# Mutating a minibinder against pyrophosphatase

Target, pyrophosphatase: MQAHSLSLSSLQAFQSLCHGAAVDGGWWNSLAWRDPDARKHFIAGKLALVHSEVSEALEAFRKDLMDDHLPERKGMEVEMADAVIRILDLAGALHLDVFGAAMEKIRYNATRADHLPANRALPGGKSI

Starting minibinder: NNETVEEKAQIYDSMVEIVELAQGKPQYYGEMKKVLRKIEELVNNGEYEKARKLAEDFIEKLR

Folding the sequences together gives this model.
Amino acid sequence: MQAHSLSLSSLQAFQSLCHGAAVDGGWWNSLAWRDPDARKHFIAGKLALVHSEVSEALEAFRKDLMDDHLPERKGMEVEMADAVIRILDLAGALHLDVFGAAMEKIRYNATRADHLPANRALPGGKSI
Amino acid sequence: NNETVEEKAQIYDSMVEIVELAQGKPQYYGEMKKVLRKIEELVNNGEYEKARKLAEDFIEKLR
Repeated sequence: MQAHSLSLSSLQAFQSLCHGAAVDGGWWNSLAWRDPDARKHFIAGKLALVHSEVSEALEAFRKDLMDDHLPERKGMEVEMADAVIRILDLAGALHLDVFGAAMEKIRYNATRADHLPANRALPGGKSI
Repeated sequence: NNETVEEKAQIYDSMVEIVELAQGKPQYYGEMKKVLRKIEELVNNGEYEKARKLAEDFIEKLR
């Protein structure tokens, strides 16, 4: 669908923006990234950073914090945004089409019987 | 200091260990984010010994 395609291409362009900004900032100049033997460790470190952003979002939510640098935004909102930026930067570096994969998973999940609300609402499922 | 690729890889593995050790310890989540970001900055700036010491110190704190 035309509106659906425009939305997807805008999201994929945002992934390219996130990765391009990190490249321009020099964050992909590491020797560990360039060496095939160290690359997986570098990638794992990038994933650890994503994990920390989500953990801080949970803490900001629990404490109802505002962001220190963007004080009109909830801390949770900014930490989630930071996690998204890091995910899309890494996905860009690895040539992973995260938004294409997300669309496939949304369609897959919508058609599975075990994900349908009616199956969860069955007396045994809901009454338990 | 010119660190070997393996020594640099160890710092990133320490970042993963930090995440694993901190799981379920929400009192450390704010500090963990700051520490991991500082390690990333130090490594990117070539300050590998400082990054390693910071990682080791925080791992010990989490244990």

Every structure and binding outcome described here is a computational prediction, not a measurement.

## V5I/E6K

Bearing V5I/E6K, the binder is predicted to bind with about unchanged strength. In its first helix, I5 keeps valine's contact with target D35 but loses A38. Position 6 makes no steady target contact with either charge. The starting design remains the current lead.

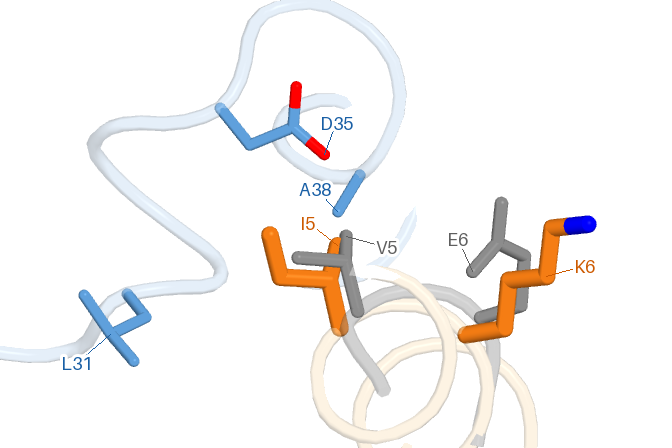
V5I/E6K with target L31, D35 and A38; old side chains are gray, new ones orange and target residues blue. Each close-up shows one of several predicted models, with close polar atoms joined by dashes; some don't hold up in repeat predictions, and the text doesn't count them.

## D13N/Y29W

Incorporating D13N/Y29W barely alters predicted affinity, so neither mutation is kept. N13, like aspartate, hydrogen-bonds to target H41, suggesting that this bond needs no charge. On the second helix, the larger W29 touches target L58 as well as S55, without evident benefit.

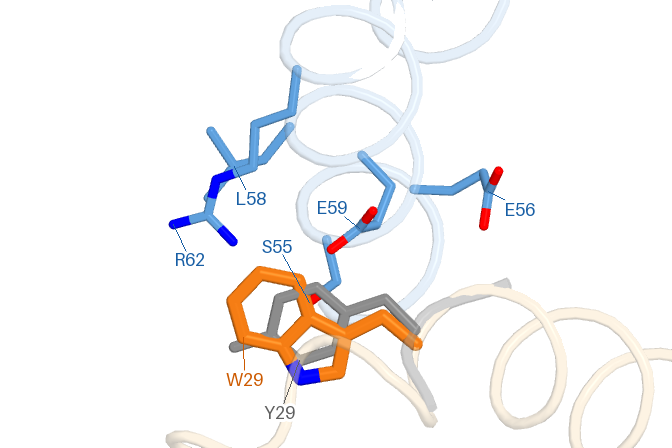
Y29W with target S55, E56, L58, E59 and R62.

## V5I/A9V

The V5I/A9V variant is modelled as neither clearly stronger nor weaker than the current lead, which stays. I5 trades target A38 for L31, while V9 picks up A38 alongside H41. The added bulk may mostly redistribute the packing.

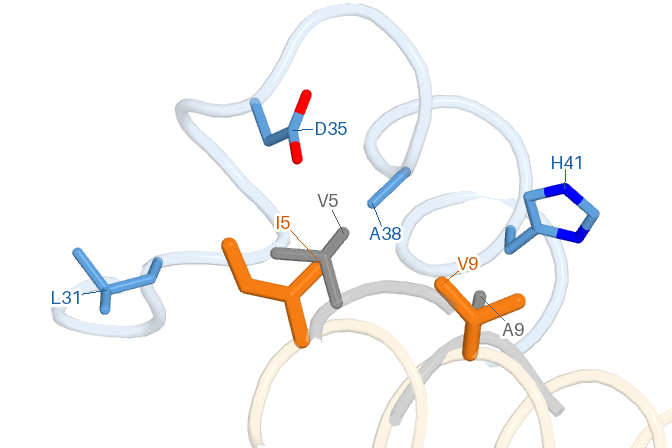
V5I/A9V with target L31, D35, A38 and H41.

## K8E/I39A

Bearing K8E/I39A, the binder is predicted to bind far more strongly and becomes the current lead. Where K8 only grazes target L31, E8 rests against it and hydrogen-bonds to target S30 and the backbone of L31 and A32. A carboxylate can accept bonds from backbone amides, which lysine cannot. This plausibly explains the gain, although I39A, with no steady target contact before or after, may contribute indirectly.

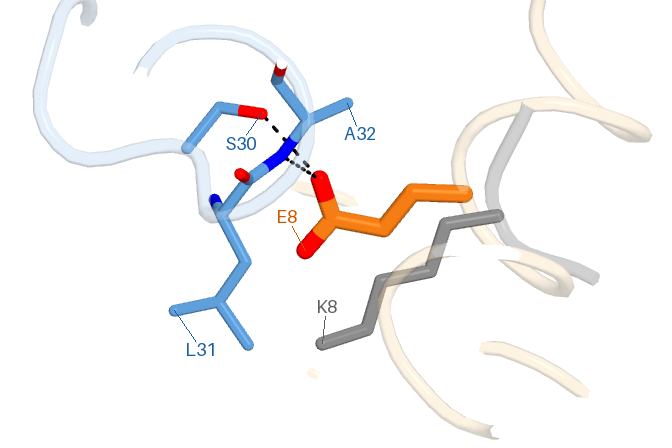
K8E with target S30, L31 and A32.

## E8K/V19L

Incorporating E8K/V19L sharply reduces predicted affinity, and the variant is dropped. K8 forms a salt bridge with target D35 but gives up glutamate's hydrogen bonds. Since L19 keeps valine's contacts with target A48 and H51, the reversal at position 8 is the likelier cause.

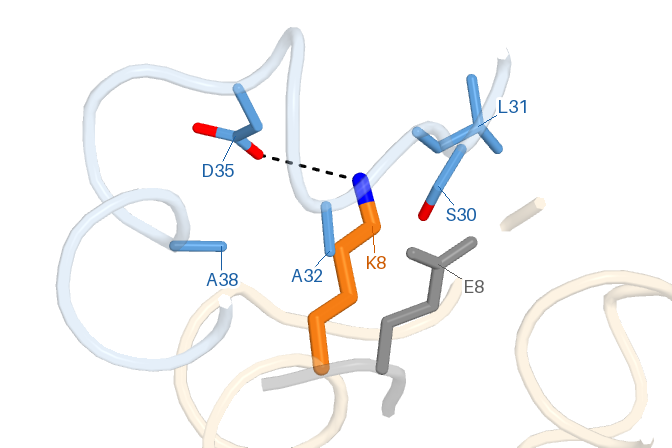
E8K with target S30, L31, A32 and D35.

## D13Y/E40V

The D13Y/E40V variant is computed to be a much weaker binder than the current lead and is discarded. Y13 still touches target H41 but loses the hydrogen bond. V40 retains target W27 while losing L49 and the salt bridges to K46 and R86. Either loss of polar pairing could be costly.

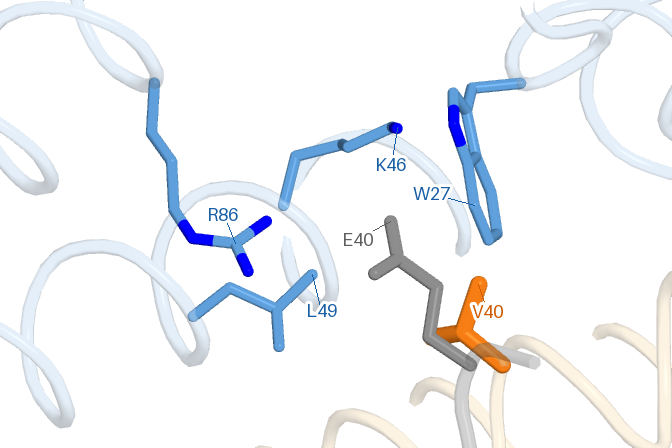
E40V with target W27, K46, L49 and R86.

## T4A/A9V

With T4A/A9V, the binder is expected to bind more strongly and becomes the current lead. A4 largely withdraws from target L31, while the branched V9 covers target A38 as well as H41. That packing may help, but A9V brings no clear gain in the earlier V5I/A9V variant, so T4A or the changed background may matter.

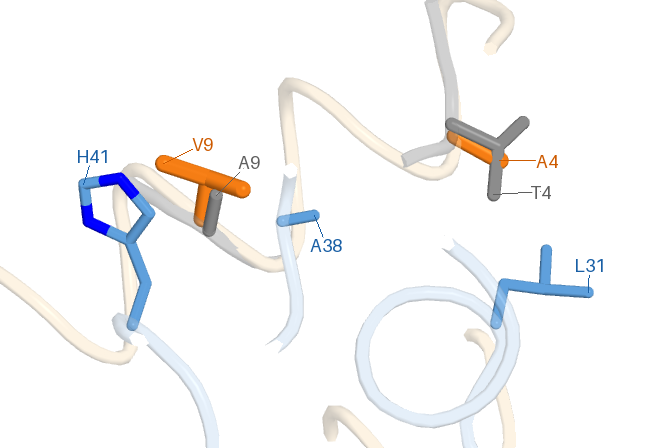
T4A/A9V with target L31, A38 and H41.

## G30Y/N44M

Incorporating G30Y/N44M leaves modelled affinity about level, and the current lead stands. Y30 preserves glycine's backbone hydrogen bond to target E56 and also leans on that residue. M44 extends beyond target W27 to N29 and S30. Extra contact alone appears insufficient here.

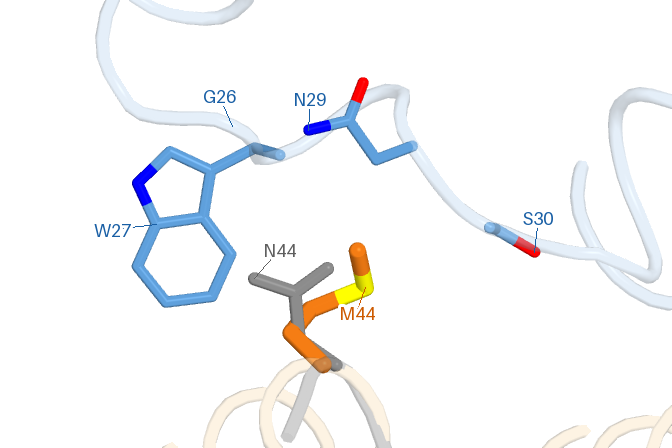
N44M with target G26, W27, N29 and S30.

## V9L/R37E

The V9L/R37E variant is predicted to be weaker than the current lead and is set aside. L9 keeps valine's contacts with target A38 and H41. Binder R37 pairs with target E53 and D82 but lies near R86; E37 instead pairs with R86 and lies near E53. This mixed patch may suit a positive charge better, though L9 could share the blame.

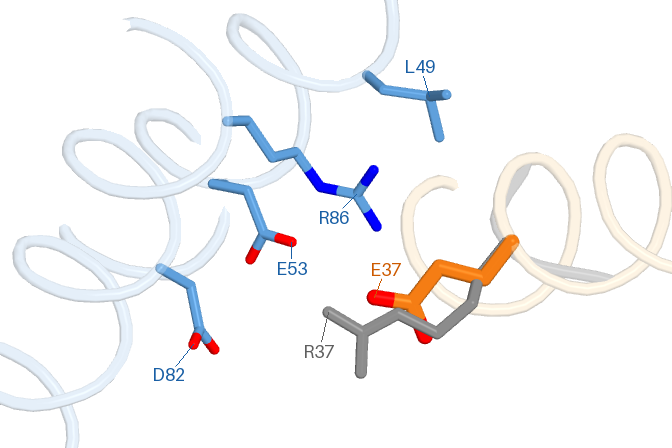
R37E with target L49, E53, D82 and R86.

## Y12N/E41R

Bearing Y12N/E41R, the binder is computed to bind more strongly and becomes the current lead. The smaller N12 keeps target H41, F42 and G45 but releases A32, and position 41 only brushes target W27 either way. Binder M15 gains target G45, while binder E8 loses its bond to S30. These contacts do not clearly explain the improvement.

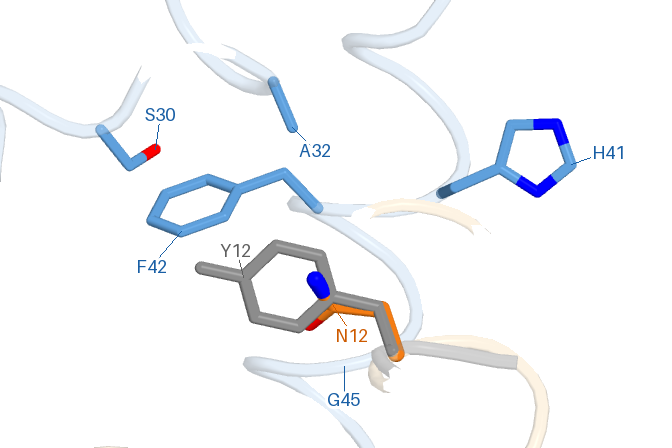
Y12N with target A32, H41, F42 and G45.

## V5W/M15S

Incorporating V5W/M15S greatly lowers expected affinity, so neither mutation is kept. W5 adds target A38 to L31 and D35. S15, however, loses methionine's packing against target G45 and L49 and scarcely reaches A48. Lost hydrophobic contact is a plausible cause, although tryptophan's bulk may also hurt.

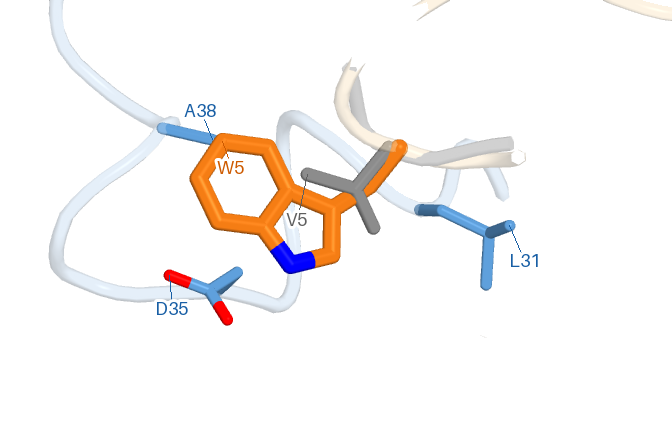
V5W with target L31, D35 and A38.

## A4Q/G30N

The A4Q/G30N variant is predicted to bind about as well as the current lead, which is retained. Q4 settles against target L31, and N30 adds packing and a side-chain hydrogen bond to target E56. Such a bond may only repay the cost of displacing water.

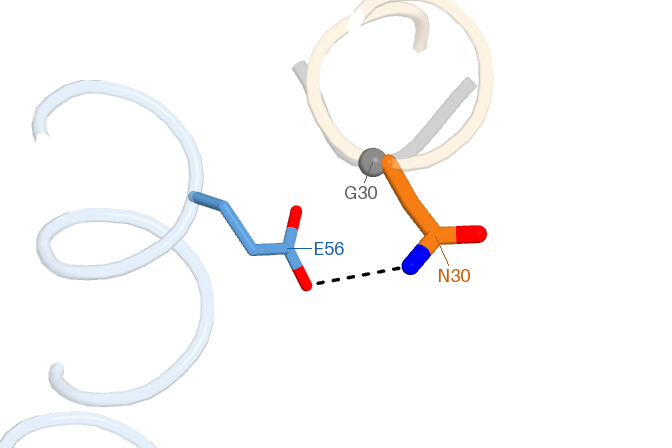
G30N with target E56.

## E8V/N12Y

Carrying E8V/N12Y, the binder is modelled to bind far less strongly and is dropped. V8 touches target A32, but its side chain cannot hydrogen-bond to the backbone there or at L31. Y12 keeps target F42 and G45 but loses H41. The result fits a need for glutamate at position 8, without separating that from tyrosine's return.

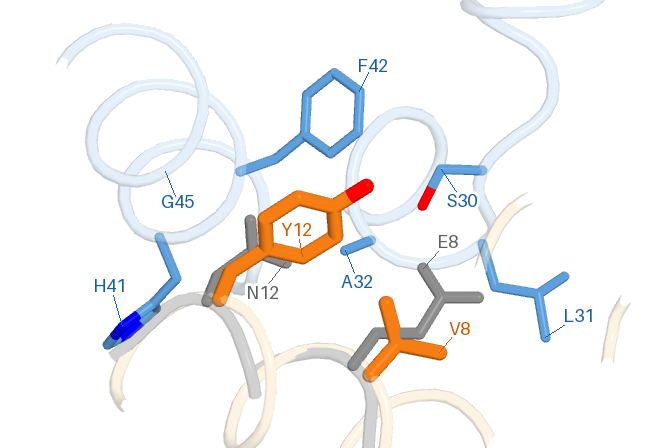
E8V/N12Y with target L31, A32, H41, F42 and G45.

## Y29L/K33R

Incorporating Y29L/K33R reduces predicted affinity, and the current lead stays. L29 still meets target S55. R33 preserves the salt bridges to target E53, E79 and D82, but its packing shifts from E53 and E79 to S52, and binder G30 loses its bond to target E56. Arginine's broader tip may fit less well, or the ring at position 29 may be missed.

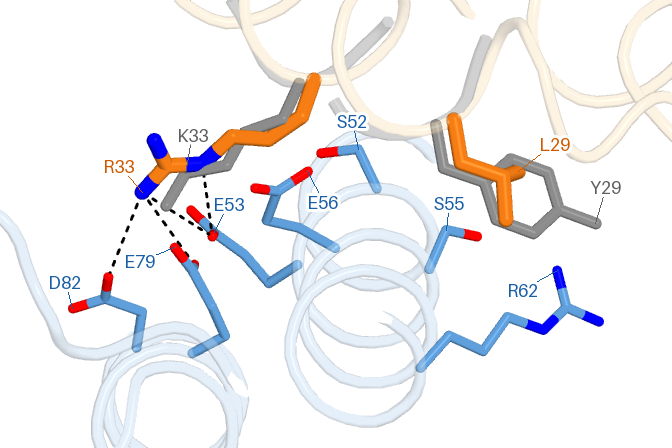
Y29L/K33R with target S52, E53, S55, E56, E79 and D82.

## A4V/P26I

The A4V/P26I variant is computed to be far weaker than the current lead and is discarded. V4 and I26 make firmer contact with target L31 and R62, respectively. Elsewhere, binder E8 and K33 lose packing against target L31 and E53, and binder G30 loses its bond to target E56. Replacing the rigid proline may shift the second helix, though V4 could also crowd E8.

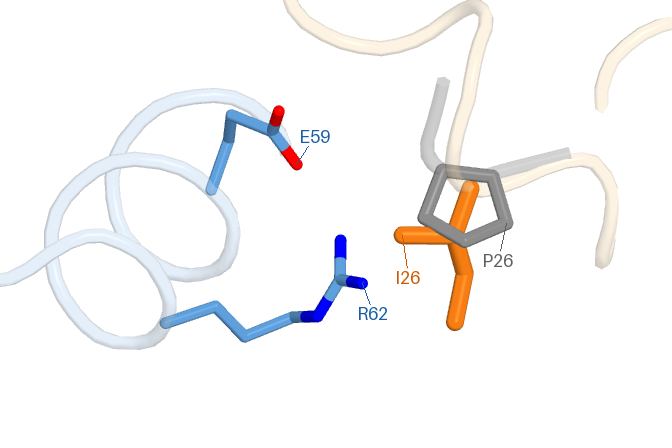
P26I with target E59 and R62.

## V9Q/P26Y

Bearing V9Q/P26Y, the binder is expected to bind less strongly and is not kept. The polar Q9 holds target H41 but loses A38, while Y26 lies against target L58 and R62. That new contact may not offset the loss of valine's packing or proline's rigidity.

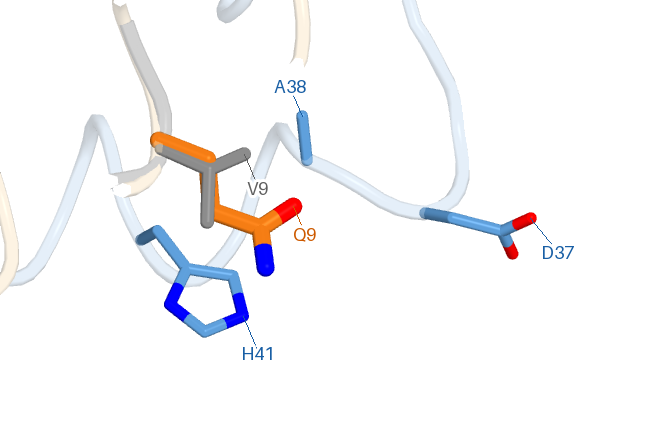
V9Q with target D37, A38 and H41.

## V9G/N44E

Incorporating V9G/N44E cuts predicted affinity steeply, leaving the current lead in place. G9 loses target A38 and most contact with H41, and glycine tends to destabilize helices. E44 stays against target W27 but bonds to the backbone of S30 rather than G26. Removing valine is a likely cause, though neither mutation is tested alone.

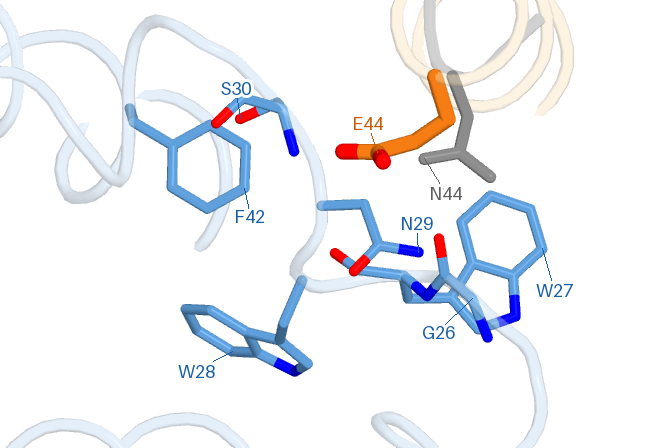
N44E with target G26, W27 and S30.

## The final design and the target's preferences

The best design carries T4A/K8E/A9V/Y12N/I39A/E41R. It is predicted to bind far more strongly than the starting design, with a confidently modelled interface.

Final sequence: NNEAVEEEVQINDSMVEIVELAQGKPQYYGEMKKVLRKAERLVNNGEYEKARKLAEDFIEKLR

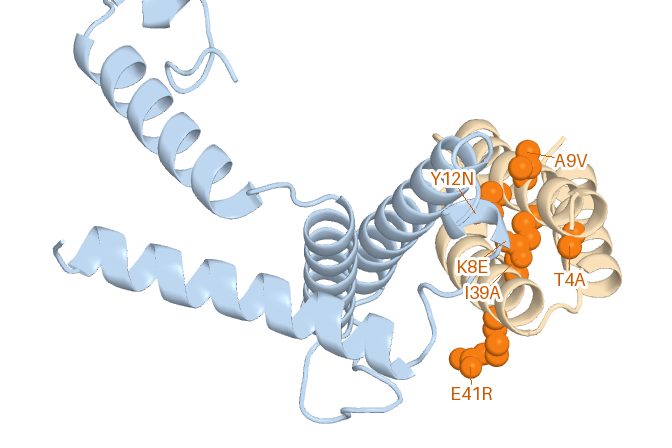
The final complex, with the target pale blue, the binder pale orange and side chains that differ from the start as orange spheres.

On the binder's first helix, the predictions favor glutamate at 8 for the backbone of target L31 and A32, and compact valine at 9 against target A38 and H41. They also favor asparagine at 12, a hydrogen-bonding partner for target H41 at 13, and methionine at 15 against target G45 and L49.

On the second helix, they favor complementary charges: lysine at 33 for target E53, E79 and D82, arginine at 37 for target E53, and glutamate at 40 for target K46 and R86.

Because the mutations come in pairs, each preference is an inference. The predictions argue against replacing binder E8 or P26, stripping the side chains at 9 or 15, and removing the charge at 40. Added contacts at binder positions 4, 5, 29, 30 and 44 bring no evident gain.